The binder covers a patch of an archaeal RNA-binding S4 domain-containing protein where a helix with exposed hydrophobic side chains runs into a loop, with charged residues on that loop and its neighbors.

Target sequence: MKIRLHQFLSRSGHFKSKGDAKQAVWDGKVTVGGKIVKDISYEFNPKRREVKIGVTTLELPNQYRYFILNKPEGVICSRMNKHELFLGKESVFNIFSGDLDSRTYDSLVTVGRLDEGTTGLLIVTNDGGLVNEVANPSSNIGKKYELKVASRITSGDIESLQEGIEIQNSDNEDFGSYLTAPADVTAISDYNIEITIFEGKKRQIRRMLEKLGNRVLSLNRIAIGKLELYDYSLNPGQYMEVTRDEIMSKITAN

Starting design, a 65-residue minibinder: MELTPELLAFSVKLRRALLERQKEGPITPEEFEAIVLETAAEYPGVTEEQLRKAFEVQYEEFIGR

This is the structural model for those sequences.
């Protein structure tokens, strides 16, 4: 597919104005395929010809992409190093490796993280602005989970979960503990509950249940704000491409 | 140590087995060893040296120290 030079320069974002871009072209500062081009309407295939200013190669930015994933159990929300591969860890990003070009794939990050043993709703994108907006603690976005537990949940347990429980910040006796913030908790059965939290300390829900003398058997994130996993009919490991507006309208809804 | 395809497949299978067992509570050293040996039987191309190293690193993570 061919593009005109002025369109390429505009999309590249290198120049602050169209006037600056045009002047650079007319001054003979821009090369296409190693040749000086002074025609702003020059057509070329950007996959076959490099556009340069001096030694700097200009590129078209990646299109922003947005995915909703039903994260399967047994993957981590990071890219793998050699030690993690040897430990048998698997990256959530492997799910996307066959469907995207390498530049898009390499640019993906997760919005927040789910533990290796946790399943459910995960947003994956290369839009850093969305990531910052959603992950910001001051956004007060509720995250809803469904979970199964090993021991019967009592009404007293429900009250403790709702009001807050003092838990440790890490696996070790590191610097202190904290009282968890109020949460919305609904008993589905004696062994199944839904919980909505507005914070995201490491392993928070698991540690809350451990403090009550219980154990989480499964943990599945089913909503972020009003963005609900079950609206998308995704099996574990499946994802769907969505728009920025679909995500933001549901997680920032009043 | 060399990360062969068979070693990686073994490591993934082993980790999955350990994570599944851990859902029932802490793994004892005896149970850990049994899971490693049972998994290794499925991967005859994994050398004794590779098996010993995999045991060492996974032991630290699942048993501690």
């Amino acid at each position: 597919m061919k593009i005109r030079l002025h369109q390429f320069l505009s999309r590249s974002g290198h120049f602050k104005s169209k006037g600056d871009a045009k002047q650079a072209v007319w001054d003979g500062k821009v090369t296409v395929g190693g040749k000086i081009v002074k025609d702003i309407s020059y057509e070329f295939n950007p996959k076959r010809r490099e556009v340069k200013i001096g030694v700097t190669t200009l590129e078209l930015p990646n299109q922003y992409r947005y995915f909703i994933l039903n994260k399967p159990e047994g993957v981590i929300c990071s890219r793998m190093n050699k030690h993690e591969l040897f430990l048998g860890k698997e990256s959530v990003f492997n799910i996307f490796s066959g469907d995207l070009d390498s530049r898009t794939y390499d640019s993906l990050v997760t919005v927040g993280r789910l533990d290796e043993g946790t399943t459910g709703l995960l947003i994956v994108t290369n839009d850093g602005g969305l990531v910052n907006e959603v992950a910001n603690p001051s956004s007060n976005i509720g995250k809803k989970y469904e979970l199964k537990v090993a021991s019967r949940i009592t009404s007293g347990d429900i009250e403790s979960l709702q009001e807050g429980i003092e838990i440790q910040n890490s696996d070790n006796e590191d610097f202190g503990s904290y009282l968890t913030a109020p949460a919305d908790v609904t008993a589905i059965s004696d062994y199944n509950i839904e919980i909505t939290i507005f914070e995201g300390k490491k392993r928070q829900i698991r540690r809350m249940l451990e403090k009550l003398g219980n154990r989480v058997l499964s943990l599945n994130r089913i909503a972020i704000g009003k963005l609900e996993l079950y609206d998308y009919s995704l099996n574990p490991g499946q994802y769907m491409e969505v728009t920025r507006d679909e995500i933001m309208s549901k997680i920032t809804a009043n | 140590m060399e990360l062969t395809p068979e070693l990686l497949a073994f490591s993934v299978k082993l980790r999955r087995a350990l994570l599944e067992r851990q859902k029932e509570g802490p793994i004892t050293p005896e149970e850990f060893e049994a899971i490693v040996l049972e998994t290794a039987a499925e991967y005859p191309g994994v050398t004794e040296e590779q098996l010993r190293k995999a045991f060492e690193v996974q032991y630290e993570e699942f048993i501690g120290r």

The binder's N-terminal loop and helices 1 and 3 gather around target Leu85, Phe86 and Leu87. Helix 1 continues past target Gly88, Lys89 and Glu90 toward Glu116, Glu73 and Arg215. All structures and binding outcomes here are computer predictions, not measurements.

Every substitution is in the binder. Each mutant is built from and compared with the reference, the best design so far, initially the starting design.

## Ser11→Pro/Leu19→Tyr

Due to Ser11→Pro/Leu19→Tyr, the predicted interaction is severely undermined. In helix 1 of the reference, Ser11 hydrogen-bonds to the backbone of target Phe86, and Leu19 rests against target Glu116. The mutant cannot be placed reliably. Proline removes the hydroxyl and may distort the helix, while tyrosine may be too bulky.

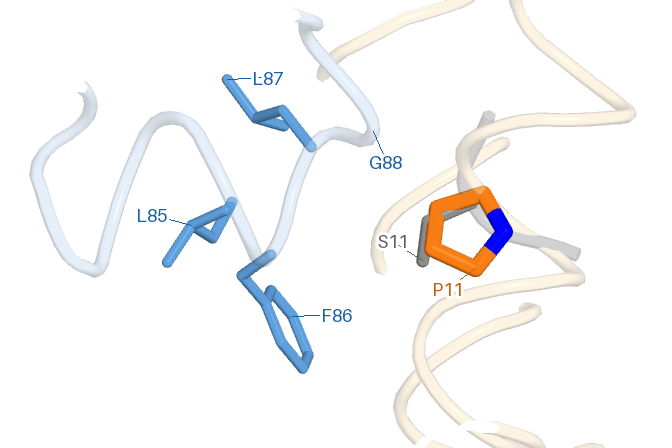
Ser11→Pro near target Phe86 and Leu87, with the old side chain gray, the new one orange and target residues blue. Here and below, any dashes link polar atoms that lie close in one sampled model; the discussion ignores those that don't recur across predictions.

## Arg15→Asp/Glu24→Gln

Predicted binding by the Arg15→Asp/Glu24→Gln mutant falls far behind that of the reference, and its position is uncertain. Arg15, in helix 1, lies along target Gly88 and Lys89 and forms a salt bridge with Glu116, which aspartate would likely repel. Binder Glu24 only grazes target Arg215, making position 15 the stronger suspect.

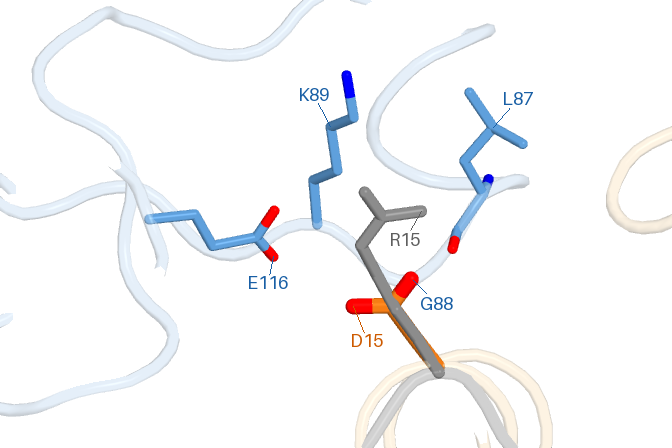
Arg15→Asp, overlaid on the reference pose, near target Lys89 and Glu116.

## Leu8→Arg/Gln58→Val

There is reason to expect that Leu8→Arg/Gln58→Val leaves binding about as strong as before. In helix 1, Arg8 keeps leucine's contact with target Leu85 and adds hydrogen bonds to the Leu85 and Lys89 backbone. In helix 3, Val58 still touches target Leu87 but lacks glutamine's hydrogen bond to its backbone, where binder Arg15 now gains one. Gains and losses may cancel, and neither substitution is kept.

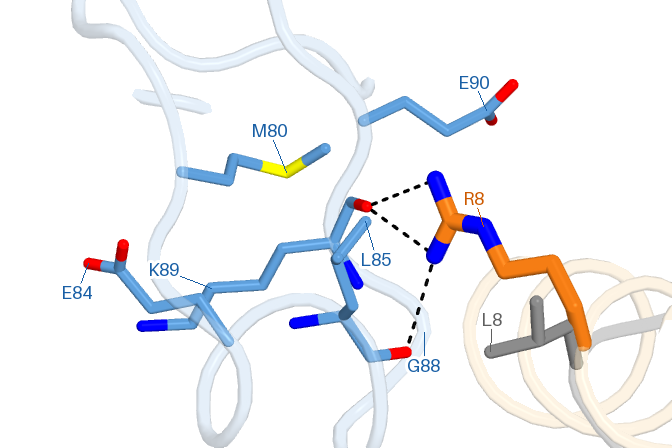
Leu8→Arg beside target Leu85, Gly88 and Lys89.

## Arg16→Lys/Lys23→Tyr

With Arg16→Lys/Lys23→Tyr, predicted binding deteriorates relative to the reference, and no dependable pose emerges. Both original helix 1 residues form salt bridges, Arg16 with target Glu90 and Lys23 with target Glu73. The Lys23 backbone also hydrogen-bonds to target Arg215. Lysine preserves the charge at 16, so the uncharged tyrosine is the likelier cause.

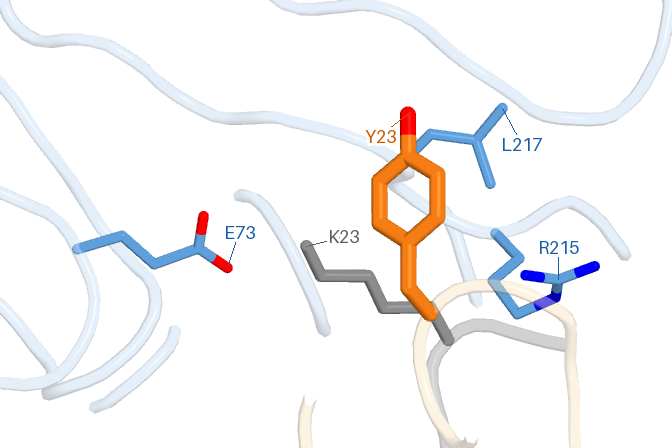
Lys23→Tyr near target Glu73, Arg215 and Leu217.

## Ser11→Gln/Ala54→Tyr

For Ser11→Gln/Ala54→Tyr, the computed effect on binding is strongly unfavorable. Ser11 bonds to the backbone of target Phe86, which Ala54 in helix 3 just brushes. With no trustworthy model of the complex, it is unclear whether the longer polar glutamine, the large tyrosine or their combination is responsible.

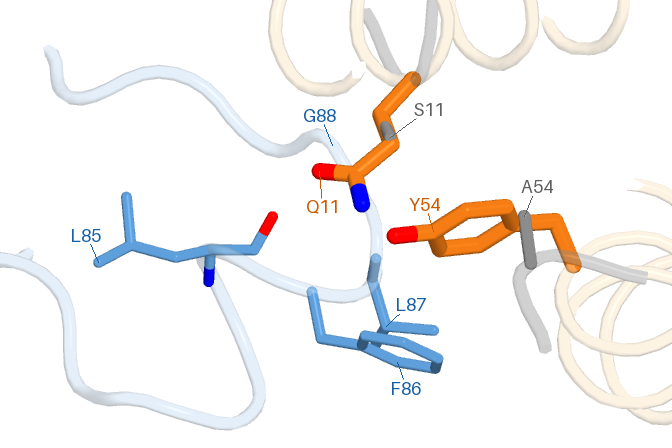
Ser11→Gln/Ala54→Tyr around target Phe86 and Leu87.

## Leu3→Phe/Arg16→Asp

When it comes to Leu3→Phe/Arg16→Asp, predicted binding gets much worse, leaving the binder's placement in doubt. Leu3, in the N-terminal loop, sits against target Lys82 and Phe86, where a rigid ring might fit poorly. Asp16 replaces the salt-bridge partner of target Glu90 with a like charge, which probably does harm.

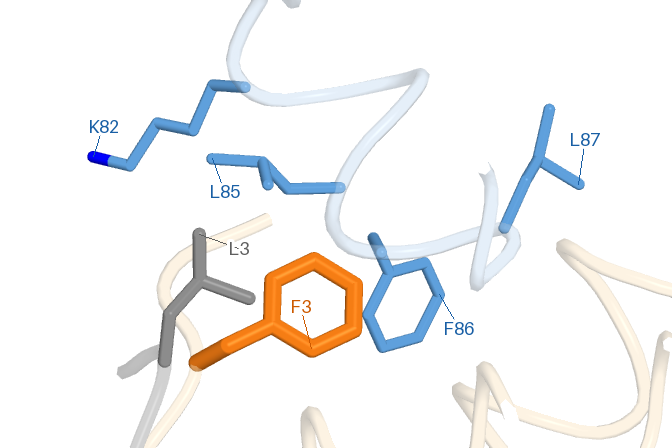
Leu3→Phe, overlaid on the reference pose, near target Lys82, Leu85 and Phe86.

## Arg15→Lys/Lys53→Arg

Due to Arg15→Lys/Lys53→Arg, the modelled interaction is greatly weakened, with no convincing pose. Both substitutions conserve charge, so shape seems to matter. Lysine may not reproduce the reach and broad tip with which Arg15 spans target Gly88, Lys89 and Glu116. Alternatively, arginine may disturb the place in helix 3 where Lys53 leans on target Phe86.

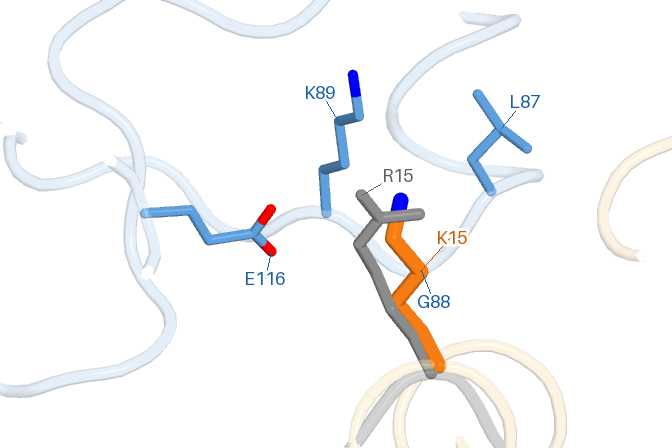
Arg15→Lys, overlaid on the reference pose, near target Gly88, Lys89 and Glu116.

## Leu8→Glu/Val57→Thr

Predicted binding by the Leu8→Glu/Val57→Thr mutant trails the reference badly, and the complex is poorly defined. Leu8 covers target Leu85, while Val57 in helix 3 meets target Phe86 and Leu87. Threonine is close to valine in shape, so the cost plausibly comes from placing its hydroxyl, or glutamate's carboxylate, against hydrophobic side chains.

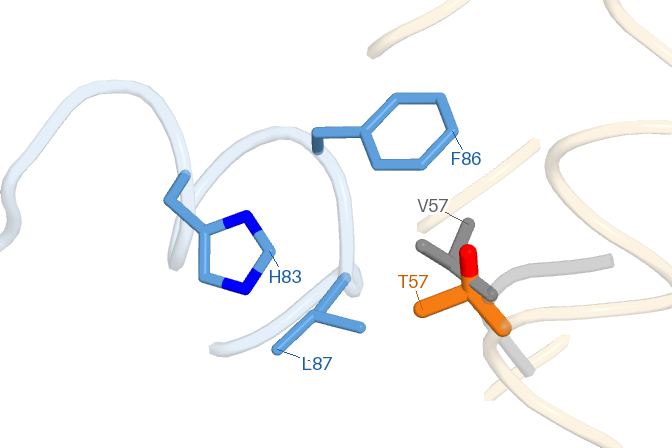
Val57→Thr beside target His83, Phe86 and Leu87.

## Glu24→Asp/Ala54→Phe

There is reason to expect that Glu24→Asp/Ala54→Phe makes binding neither stronger nor weaker. Asp24, like the glutamate, scarcely reaches target Arg215. Phe54 makes fuller contact with target Phe86 than alanine does, but binder Leu7 loses that ring and Leu3 loses target Lys82. Packing appears to be traded without net gain, and the reference stands.

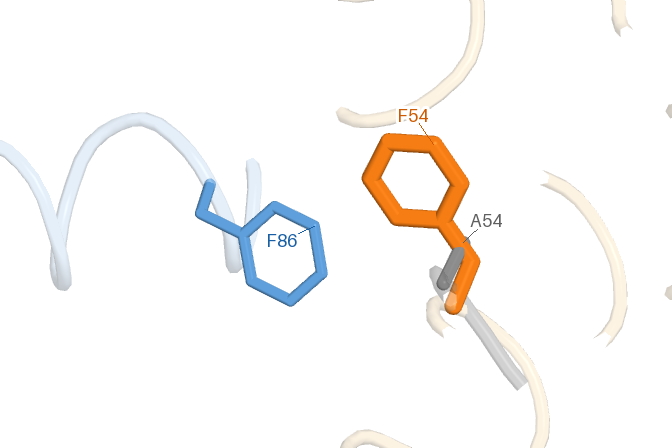
Ala54→Phe beside target Phe86.

## Arg15→Met/Arg16→Pro

With Arg15→Met/Arg16→Pro, predicted binding deteriorates sharply and no reliable arrangement is found. Neither new residue can form the arginines' salt bridges to target Glu116 and Glu90. Proline may also kink helix 1, so lost charge and altered structure cannot be separated.

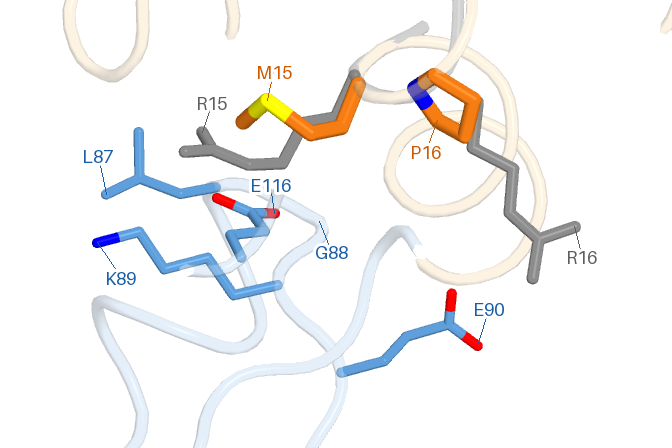
Arg15→Met/Arg16→Pro, overlaid on the reference pose, near target Lys89, Glu90 and Glu116.

## Glu24→Arg/Lys53→Phe

For Glu24→Arg/Lys53→Phe, the computed effect on binding is neutral. Position 24 stays at the fringe of target Arg215 despite its reversed charge, and Phe53 lies against target Phe86 as lysine does. Binder Leu3 gains contact with target Leu85, while the Lys23 backbone loses its bond to Arg215. Neither substituted position seems to need its original charge, and the reference is unchanged.

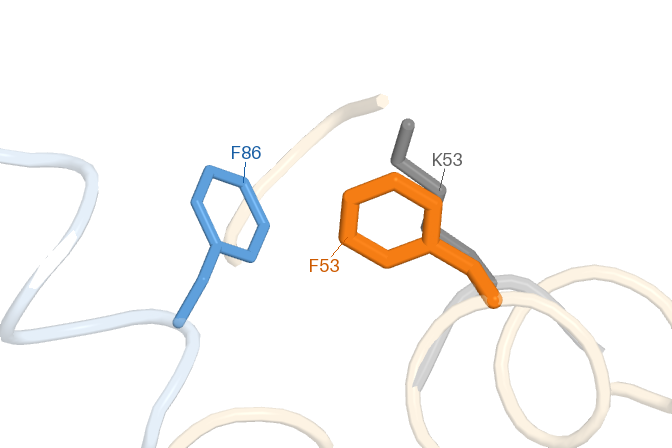
Lys53→Phe beside target Phe86.

## Lys23→Glu/Glu61→Asp

When it comes to Lys23→Glu/Glu61→Asp, predicted binding gets worse, and the pose is uncertain. Glu61, in helix 3, has only marginal contact with target Leu87. Glu23, however, puts an acid where lysine pairs with target Glu73. Together with the tyrosine mutant, this suggests that position 23 benefits from positive charge.

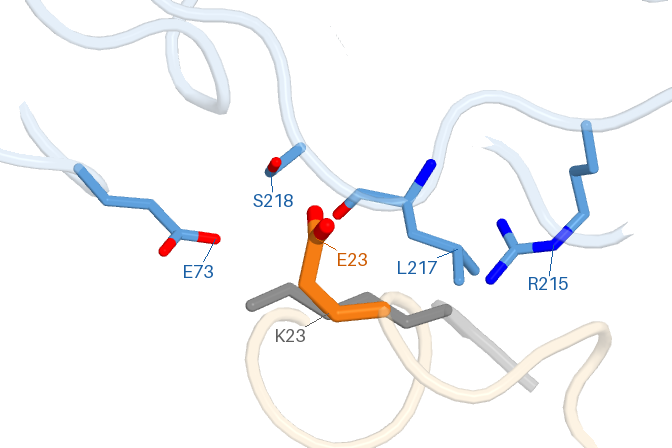
Lys23→Glu near target Glu73 and Arg215.

## Ser11→Asp/Glu24→Ala

Due to Ser11→Asp/Glu24→Ala, the predicted interaction is heavily undermined, and the binder has no well-supported position. Since peripheral position 24 has tolerated other changes, suspicion falls on Asp11. It brings negative charge close to the ring and backbone of target Phe86, and ordinarily cannot donate a hydrogen bond as serine can.

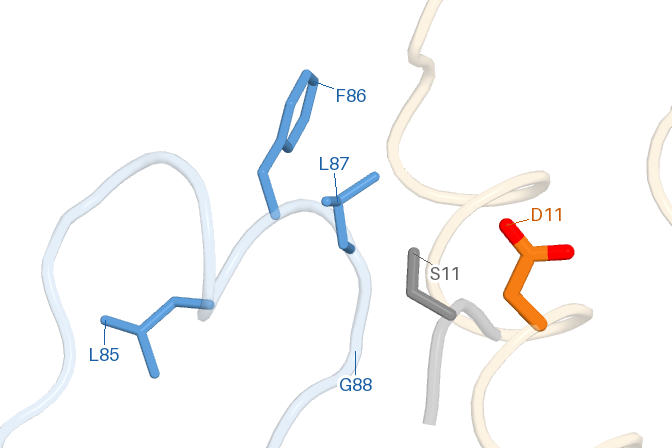
Ser11→Asp near target Leu85, Phe86 and Leu87.

## Ser11→Leu/Val12→Gln

Predicted binding by the Ser11→Leu/Val12→Gln mutant surpasses that of the reference. Leu11 gives up serine's hydrogen bond to the backbone of target Phe86 and packs against that residue instead. Its helix 1 neighbor Gln12 keeps valine's contacts with target Gly88 and Glu90. Hydrophobic packing may repay the lost bond, though glutamine could also suit the polar loop better. This mutant becomes the reference, and both substitutions carry forward.

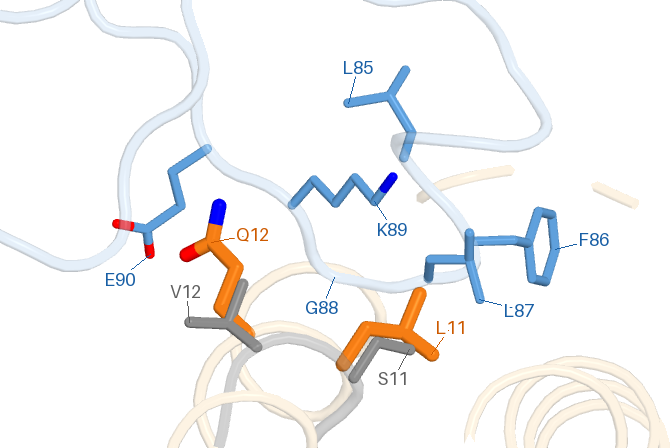
Ser11→Leu/Val12→Gln beside target Phe86, Gly88 and Glu90.

## Leu8→Trp/Val57→Ser

There is reason to expect that Leu8→Trp/Val57→Ser makes binding much weaker. Trp8 retains target Leu85 and reaches Gly88, but binder Gln12 loses Gly88 and Glu90, and the Lys23 backbone loses its bond to target Arg215. Ser57 gives up valine's contact with target Phe86 and hardly meets Leu87. The large ring may displace helix 1 while serine leaves the hydrophobic patch undercovered.

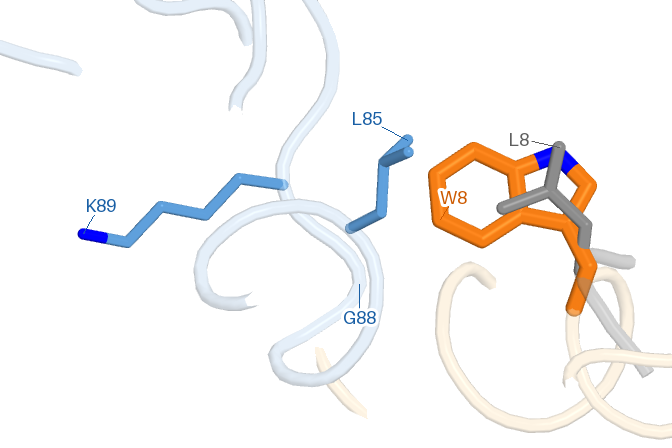
Leu8→Trp beside target Leu85, Gly88 and Lys89.

## Leu3→Ser/Val57→Ala

With Leu3→Ser/Val57→Ala, predicted binding deteriorates. Leu3 touches target Leu85 and Phe86 in the current reference, whereas Ser3 makes no lasting contact. Ala57 keeps target Phe86 but no longer reaches Leu87. Both substitutions remove nonpolar surface from the same patch, which probably explains the decline.

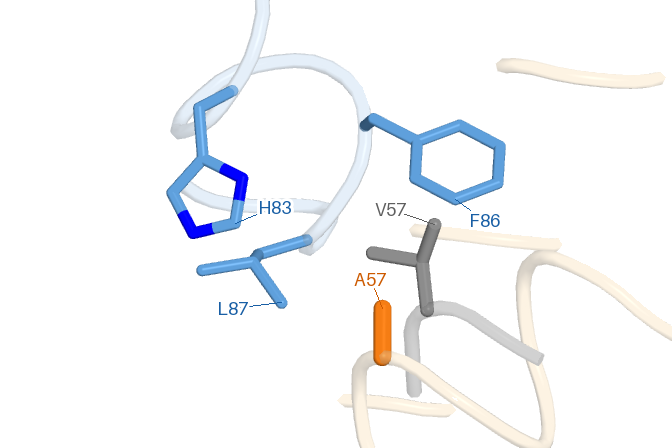
Val57→Ala beside target Phe86 and Leu87.

## Glu42→Gln/Gln58→Arg

For Glu42→Gln/Gln58→Arg, the computed effect on binding is strongly favorable. Arg58 keeps glutamine's packing and backbone hydrogen bond at target Leu87 and also bonds to the Phe86 backbone, although binder Val57 loses Leu87. Arginine's long, positive side chain plausibly suits the carbonyls exposed at the end of the target helix. Position 42, in helix 2, makes no persistent target contact with either residue, but an indirect contribution cannot be excluded. Both substitutions enter the new reference.

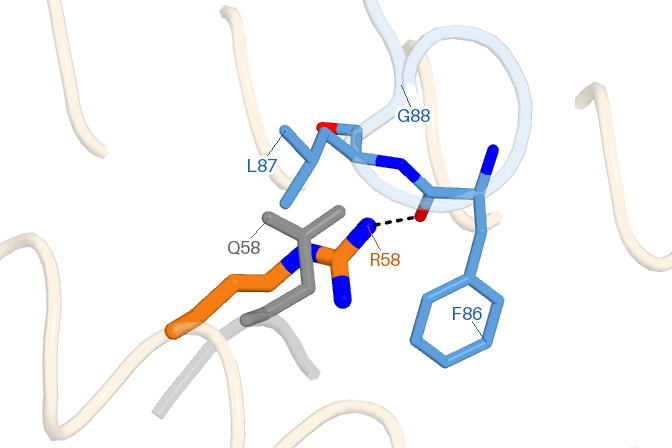
Gln58→Arg beside target Phe86, Leu87 and Gly88.

## Leu11→Ala/Val36→Phe

When it comes to Leu11→Ala/Val36→Phe, predicted binding gets far worse, with no credible pose. Alanine offers neither leucine's bulk against target Phe86 nor the original serine's hydroxyl. Val36, in helix 2, has no stable target contact, but a phenylalanine there could disrupt the binder's own fold.

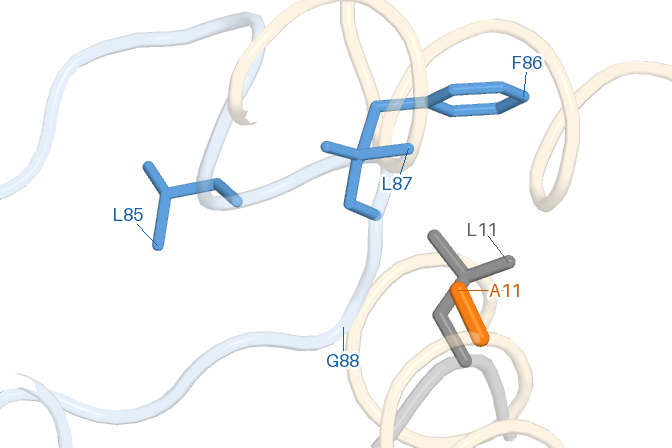
Leu11→Ala, overlaid on the reference pose, near target Phe86 and Leu87.

## The resulting design and what the target wants

The best design carries Ser11→Leu/Val12→Gln/Glu42→Gln/Gln58→Arg. It is predicted to bind far better than the starting design, with a confidently modelled interface.

Final sequence: MELTPELLAFLQKLRRALLERQKEGPITPEEFEAIVLETAAQYPGVTEEQLRKAFEVRYEEFIGR

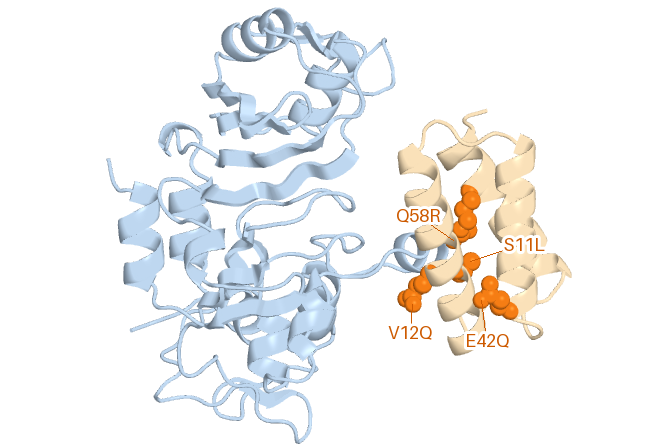
The whole final complex, with the target pale blue, the binder pale orange and side chains that differ from the start as orange spheres.

Substitutions come in pairs throughout, so preferences at single positions are inferences. The predictions favor nonpolar cover for target Leu85 and Phe86, supplied chiefly by binder Leu3, Leu8, Leu11 and Val57, with help from Met1 and Lys53. They also favor hydrogen-bond donors for the target backbone at Phe86 and Leu87, notably binder Arg58. Along helix 1, binder Gln12 fits against target Gly88 and Glu90, and Leu19 against Glu116. The binder's positive charges at Arg15, Arg16 and Lys23 meet target Glu116, Glu90 and Glu73, respectively, and position 15 may need arginine specifically.

Binder position 24 appears tolerant, and phenylalanine at 53 or 54 brings no evident gain. The predictions argue against proline within helix 1, acids at 8 or 11, losing or reversing the salt-bridge charges, and smaller or more polar residues at 57. Extra bulk is no assurance of better predicted binding, since a new contact can come at the expense of its neighbors.